Refining a minibinder against LexA

The target is the SOS-response repressor and protease LexA from Acidithiobacillaceae.

Target sequence: MLSAEKIAKLRAAGLEVHAMASGASSVRLPLYLSPVQAGLPAQAGGDLDAALDLGEWLVPYPEHSFLVRVKGDSMVDLGILEGDLLVVEQGRKPRMGDLLVAEVRGQFTVKQLGRHRGKVALLAGNAAYAPILVVPGEVRVNGIVRSVVRRYAK

Starting binder sequence: MTEKEAREALKRVLRALEIAERLIKRGEKEEVIDIYVDRAINIFEEIVDNADPDYHKVIMSNPELNVTHVELRYGDGDLLDRVKDFKRAVKGML

Predicted complex (target, then binder):
Amino acid sequence: MLSAEKIAKLRAAGLEVHAMASGASSVRLPLYLSPVQAGLPAQAGGDLDAALDLGEWLVPYPEHSFLVRVKGDSMVDLGILEGDLLVVEQGRKPRMGDLLVAEVRGQFTVKQLGRHRGKVALLAGNAAYAPILVVPGEVRVNGIVRSVVRRYAK
Amino acid sequence: MTEKEAREALKRVLRALEIAERLIKRGEKEEVIDIYVDRAINIFEEIVDNADPDYHKVIMSNPELNVTHVELRYGDGDLLDRVKDFKRAVKGML
């Protein structure tokens, strides 16, 4: 469970952090099994095969999660753009390939856990940014990115 | 944390790694093994965070110790190999 103290600490370090709302309500929406073809409307009617709780799907563990707003362009090659909201989950061990919110030398960043020249490194999703080799005491993982949320319409 | 205190903590790291190694070889469940792996990792990170500057420099200038710790924490290689490698490096500090 994220405490108010931990959220305040992340904000003091310059992250735009939002706590998950308490008492979250179910948001169930129809999910069609056939992909919607671009430029053609889906057929109406009897192809509804499931209802999806969008909140549960995006945030399976809300008590262990927080939101971070993306700044900058270091992750664009992974489809993560400035202004996106990241659902960040704590309490799971990082694995190779995970997107992480991590503190590196006192600065928070979003990087992918990977390897550079055989060594464990934090990788940007943008070739303009150099890999950061992981050194003991210099990296602290704050959570693993579960989902990216972007809203087009206002 | 003085050098003496850090060396005593490294002995605790070593003991946790020895237990983890035995549990892995015995085929124990991952969640049981992880108790001791995590203990070793957490104590070592506490040493890195709190050691007096002179001893901190000794720790951080030891590539075998640093690489094997990072591989145990984040790596995707065989767990027994990663535990044994970090154990060997910790023994070398004692």
């Amino acid at each position: 469970m994220l405490s108010a103290e931990k959220i305040a600490k992340l904000r003091a370090a310059g992250l735009e952090v939002h706590a998950m709302a308490s008492g979250a309500s179910s948001v169930r929406l129809p999910l069609y099994l056939s992909p919607v073809q671009a430029g053609l409307p889906a057929q109406a009617g009897g192809d509804l095969d499931a209802a999806l709780d969008l909140g549960e799907w995006l945030v399976p563990y809300p008590e262990h999660s927080f939101l971070v707003r993306v700044k900058g362009d270091s992750m664009v090659d992974l489809g993560i753009l400035e202004g996106d909201l990241l659902v960040v989950e704590q309490g799971r061990k990082p694995r190779m390939g995970d997107l992480l919110v991590a503190e590196v030398r006192g600065q928070f960043t979003v990087k992918q856990l990977g390897r550079h020249r055989g060594k464990v490194a934090l990788l940007a999703g943008n070739a303009a940014y150099a890999p950061i080799l992981v050194v003991p005491g210099e990296v602290r993982v704050n959570g693993i990115v579960r989902s990216v949320v972007r809203r087009y319409a206002k | 944390m003085t050098e003496k205190e850090a060396r005593e903590a490294l002995k605790r790291v070593l003991r946790a790694l020895e237990i983890a190694e035995r549990l892995i070889k015995r085929g124990e469940k991952e969640e049981v093994i992880d108790i001791y792996v995590d203990r070793a990792i957490n104590i070592f990170e506490e040493i890195v965070d709190n050691a007096d500057p002179d001893y901190h420099k000794v720790i951080m200038s030891n590539p075998e110790l640093n690489v094997t710790h990072v591989e145990l924490r984040y790596g995707d290689g065989d767990l027994l190999d990663r535990v044994k490698d970090f154990k060997r490096a910790v023994k070398g500090m004692l």

All structures and binding effects described here are computed predictions, not measurements.

The first step puts isoleucine in place of the binder's Val48, which rests on LexA's Pro136, and leucine in place of Val70, which contacts LexA's Val120, Val134 and Pro136. The pair is predicted to be deleterious. Ile48 only grazes the target, Leu70 loses Val120, and the binder's Tyr74 loses Val134. The larger side chains may fit less closely, though neither can be blamed alone. Both valines stay.

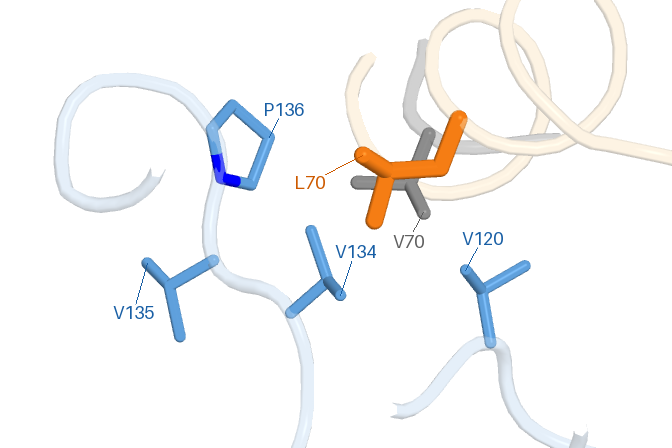
Leucine (orange) in place of Val70 (gray), with LexA's Val120, Val134, Val135 and Pro136 (blue). Here and below, any dashes link polar atoms that lie close in one sampled model; the text goes by what most predictions agree on, which may be fewer bonds.

Next, glutamate replaces both Asp54, which has no stable target contact, and Asp76, which lies against LexA's Met96 and forms a salt bridge with its Arg115. The result is neutral in silico, and neither is kept. Glu54 finds no partner and Glu76 repeats the aspartate's contacts, so either acid seems to serve.

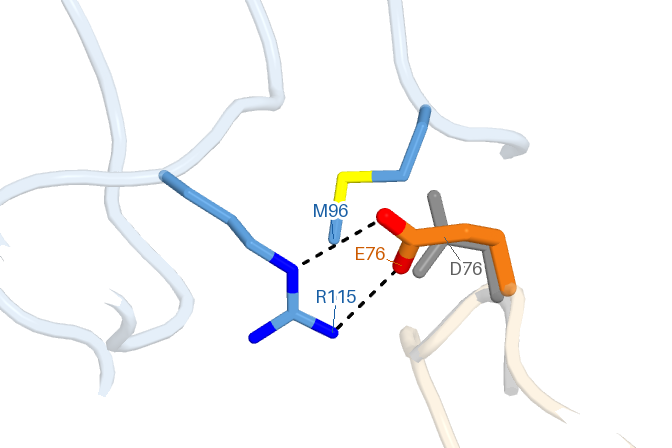
Glutamate in place of Asp76, with LexA's Met96 and Arg115.

On the binder's fourth helix, valine takes the place of Asn66, which sits against LexA's Pro136. This is predicted to be beneficial and becomes the best design so far. Val66 touches the same proline, and a nonpolar side chain probably suits that hydrocarbon ring better than a polar amide does.

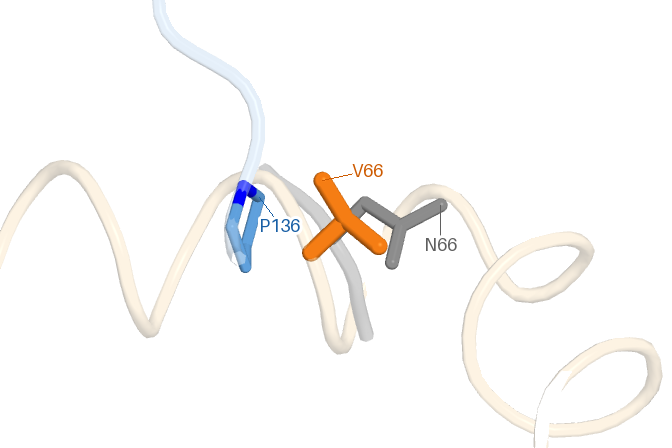
Valine in place of Asn66, with LexA's Pro136.

Glutamate is then tried in place of Asp49, a second-helix residue that brushes LexA's Gly137. The predicted effect is neutral, so aspartate remains. Glu49 does reach a salt bridge with LexA's Arg140, but the cost of shedding water and ordering a flexible side chain may cancel the gain.

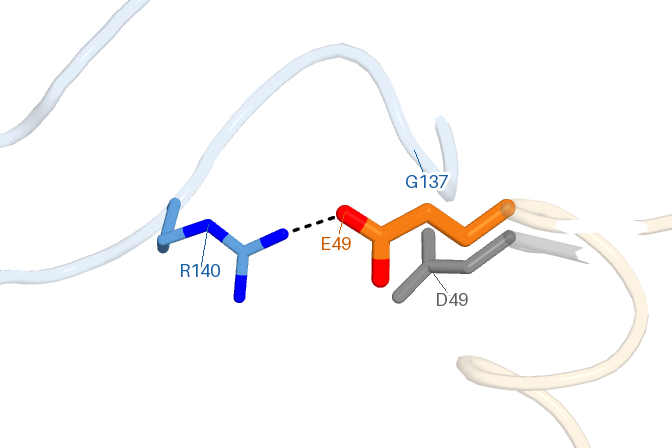
Glutamate in place of Asp49, with LexA's Gly137 and Arg140.

In a binder loop, aspartate replaces Gly75, which lightly touches LexA's Met96 and Arg115. This is expected to hurt badly and is dropped. Asp75 pairs with Arg115, while the binder's Glu71 loses its own bridge to that arginine. The new acid may displace a more useful partner, or the loop may need glycine's flexibility.

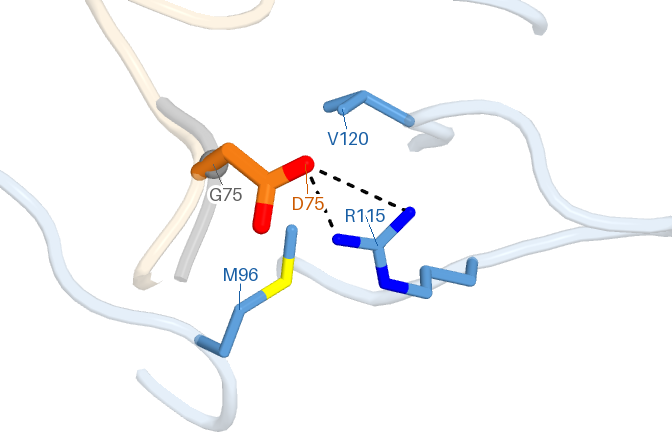
Aspartate in place of Gly75, with LexA's Met96, Arg115 and Val120.

The next step places tryptophan at Glu71, the fourth-helix partner of LexA's Arg115. The variant underperforms by a wide margin in silico and is discarded. It cannot be placed reliably on the target, so its contacts are unknown, but a bulky, neutral ring cannot supply the charge pairing.

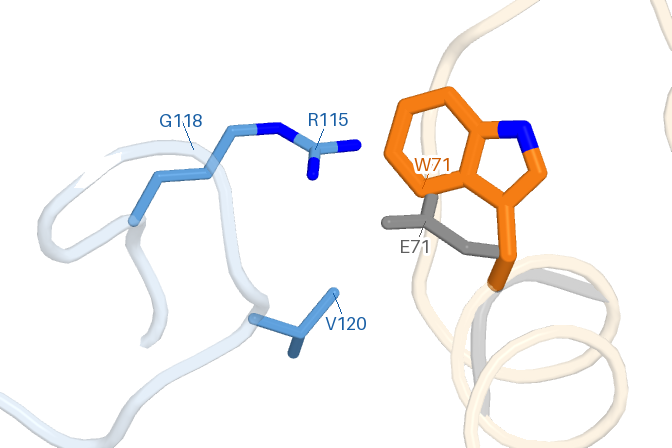
Tryptophan in place of Glu71, overlaid on the earlier design's pose, with LexA's Arg115, Gly118 and Val120.

Alanine now stands in for Val70, which contacts LexA's Val120, Val134 and Pro136. This is predicted to be neutral, and valine stays. Ala70 gives up Pro136, but the binder's Phe44, Met60 and Glu71 gain contacts with LexA's Pro136, Val135 and Val120, respectively, which may compensate.

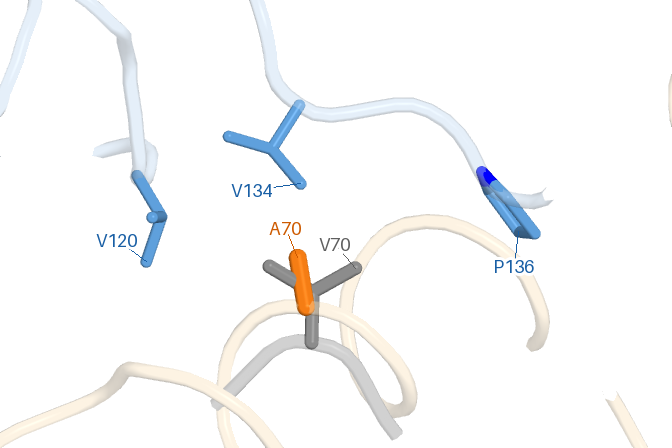
Alanine in place of Val70, with LexA's Val120, Val134 and Pro136.

Lysine goes in place of Tyr74, whose ring lies among LexA's Pro94, Leu113, Val120, Val134 and Val141. The prediction is strongly deleterious, and lysine is rejected. No dependable binding geometry emerges, plausibly because this hydrophobic patch offers nothing to offset burying a charge.

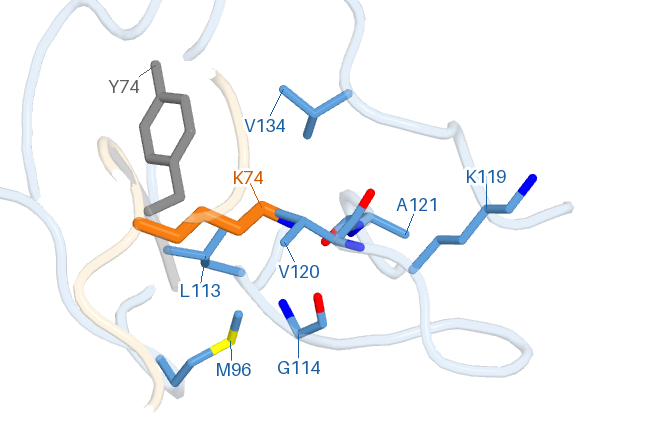
Lysine in place of Tyr74, overlaid on the earlier design's pose, with LexA residues including Leu113, Val120 and Val134.

Another step combines aspartate in place of Glu71, the partner of LexA's Arg115, with phenylalanine in place of Tyr74 on the hydrophobic patch. Together they are expected to hurt greatly and are set aside. Yet Asp71 keeps the salt bridge, Phe74 keeps the ring's contacts, and the binder's Val70 gains LexA's Val135. The contacts do not explain this result.

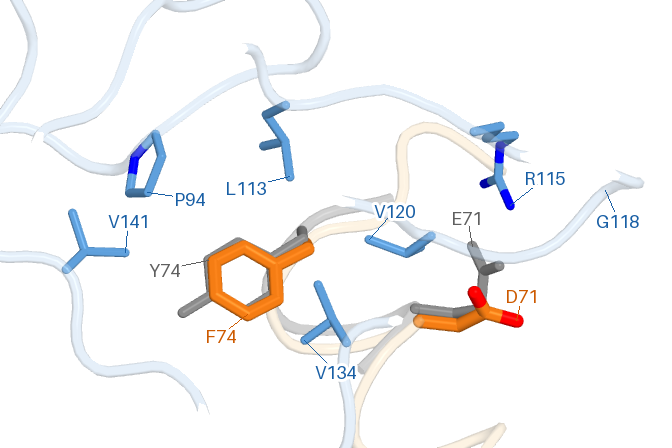
Phenylalanine in place of Tyr74 and aspartate in place of Glu71, with LexA residues including Leu113, Arg115 and Val120.

On the third helix, tryptophan replaces Met60, which leans on LexA's Pro136 in the best design so far. It underperforms severely in silico, so methionine is retained. Trp60 hardly reaches the proline, suggesting that a rigid ring cannot settle where the flexible chain does.

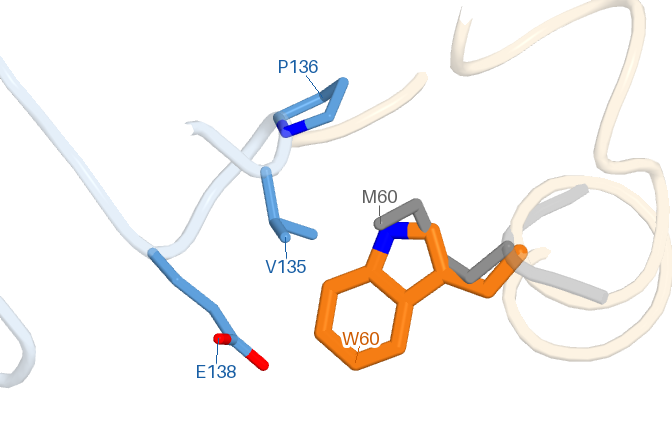
Tryptophan in place of Met60, with LexA's Val135, Pro136 and Glu138.

Isoleucine is tried next in place of Glu71, the acid bridging to LexA's Arg115. This is predicted to be highly deleterious and is not adopted. The variant's placement is uncertain, but a smaller nonpolar residue faring as poorly as tryptophan suggests that bulk is not the only problem.

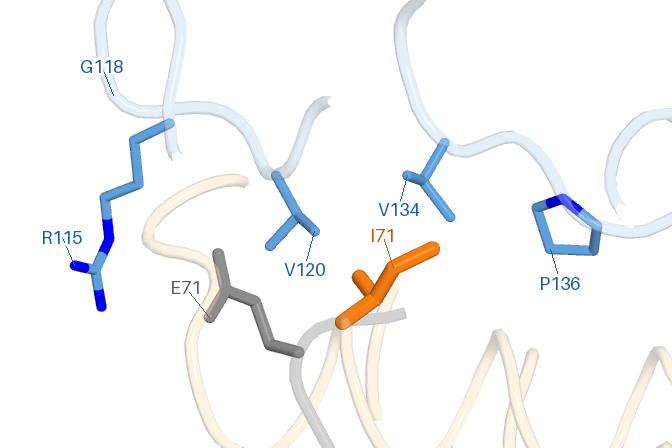
Isoleucine in place of Glu71, with LexA residues including Arg115, Gly118 and Val120.

Methionine in place of Val66, which touches LexA's Pro136, is then paired with tyrosine in place of Glu71, which engages its Arg115. The combination is expected to hurt considerably and is abandoned. There is no trustworthy model of its contacts. Losing the glutamate is a likely cause, though methionine's share is unknown.

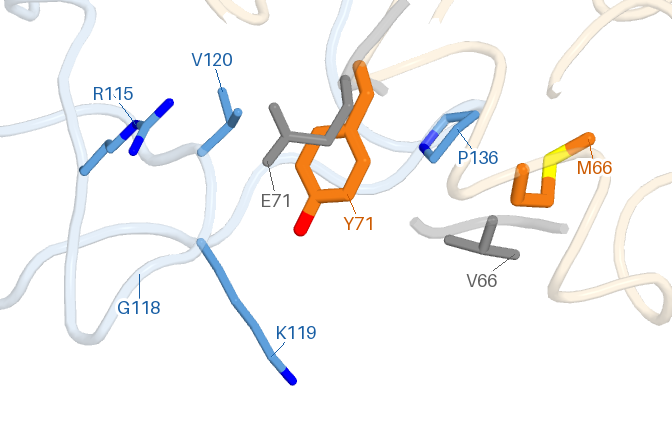
Tyrosine in place of Glu71 and methionine in place of Val66, with LexA residues including Arg115, Val120 and Pro136.

Phenylalanine alone now replaces Tyr74 on the patch around LexA's Leu113 and Val120. It outperforms the best design so far in silico and is carried forward with Val66. The ring keeps its contacts, while the binder's Phe44 gains LexA's Pro136, Val70 gains its Val135, and Glu45 hydrogen-bonds to the backbone of its Gly137. Removing the hydroxyl probably suits the nonpolar surroundings. This also points to Asp71 as the liability in the earlier pair, perhaps because it is too short to bridge comfortably.

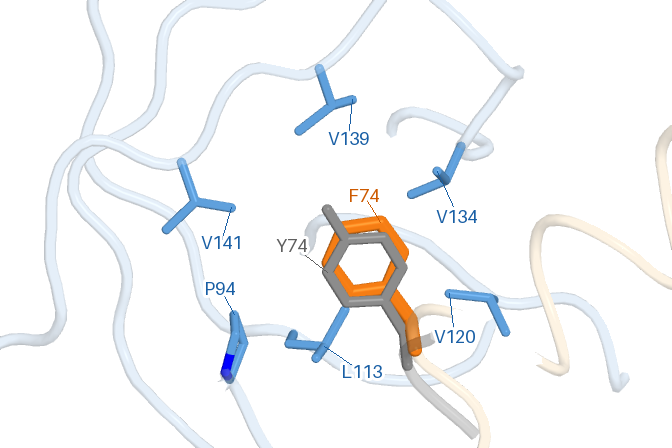
Phenylalanine in place of Tyr74, with LexA's Pro94, Leu113, Val120, Val134, Val139 and Val141.

The following step puts serine in place of Val48, which meets LexA's Pro136, and phenylalanine in place of Val70, now against LexA's Val120, Val134, Val135 and Pro136. A large deleterious effect is predicted, and both valines remain. The complex cannot be modelled with confidence. Serine may sacrifice nonpolar contact and phenylalanine may crowd the interface, but their effects cannot be separated.

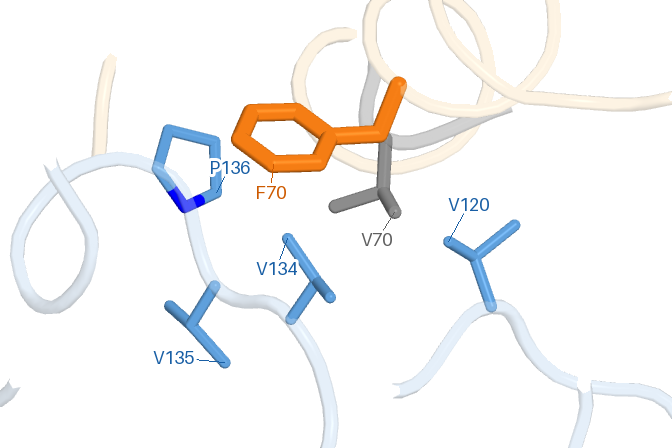
Phenylalanine in place of Val70, with LexA's Val120, Val134, Val135 and Pro136.

Aspartate then replaces His69, another neighbour of LexA's Pro136, while tryptophan replaces Asp76, which contacts LexA's Met96 and Arg115. This variant greatly underperforms in silico and is dropped. Its position on the target is unresolved. A charge beside the proline, the loss of an acid beside the arginine, or both could be responsible.

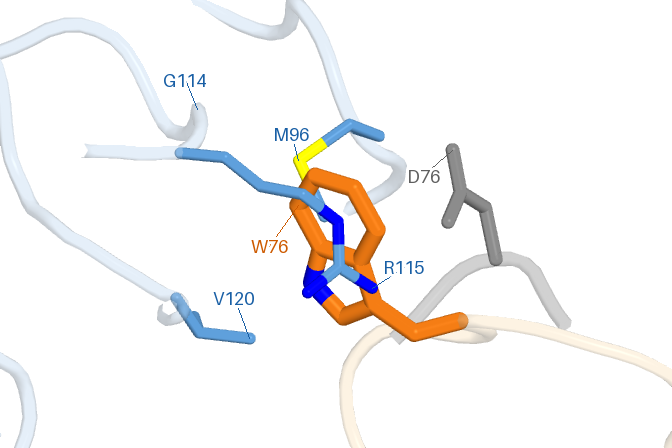
Tryptophan in place of Asp76, overlaid on the earlier design's pose, with LexA's Met96, Gly114, Arg115 and Val120.

Asparagine goes in place of Asp49, which by now bridges to LexA's Arg140, together with aspartate in place of Val67, which skims LexA's Lys119. The pair is expected to help, and both are kept. Asp67 forms a salt bridge with Lys119, while Asn49 loses its bridge and only grazes LexA's Gly137. The binder's Val70 also lets go of LexA's Val135. The new charge pair may outweigh these losses, but neither replacement is tested alone.

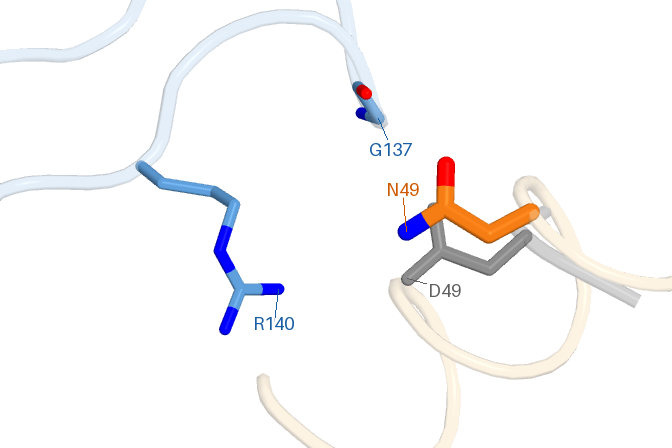
Asparagine in place of Asp49, with LexA's Gly137 and Arg140.

The best design overall carries Asn49, Val66, Asp67 and Phe74. It far outperforms the starting binder in silico, and its interface is predicted with confidence.

Final binder sequence: MTEKEAREALKRVLRALEIAERLIKRGEKEEVIDIYVDRAINIFEEIVNNADPDYHKVIMSNPELVDTHVELRFGDGDLLDRVKDFKRAVKGML

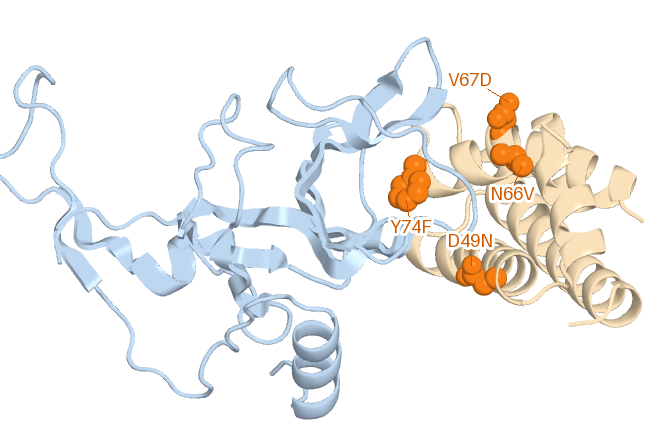
The final complex, with LexA in pale blue, the binder in pale orange and side chains that differ from the start as orange spheres.

The predictions favor a binder whose fourth helix lays closely fitting nonpolar side chains on LexA. Phenylalanine at binder position 74 suits the patch formed by LexA's Pro94, Leu113, Val120, Val134 and Val141, with a small residue, valine or alanine, at binder position 70. LexA's Pro136 is best served by mostly nonpolar neighbours, here including the binder's Phe44, Val48, Met60, Val66 and His69.

Around that core, the predictions favor acids facing LexA's basic residues: glutamate at binder position 71 and either acid at 76 for Arg115, and probably aspartate at 67 for Lys119. They disfavor replacing the binder's Glu71, apparently even with aspartate, and putting lysine at 74, aspartate at 75 or tryptophan at 60. Larger residues at 70 also look unfavorable, although that evidence comes only from paired replacements.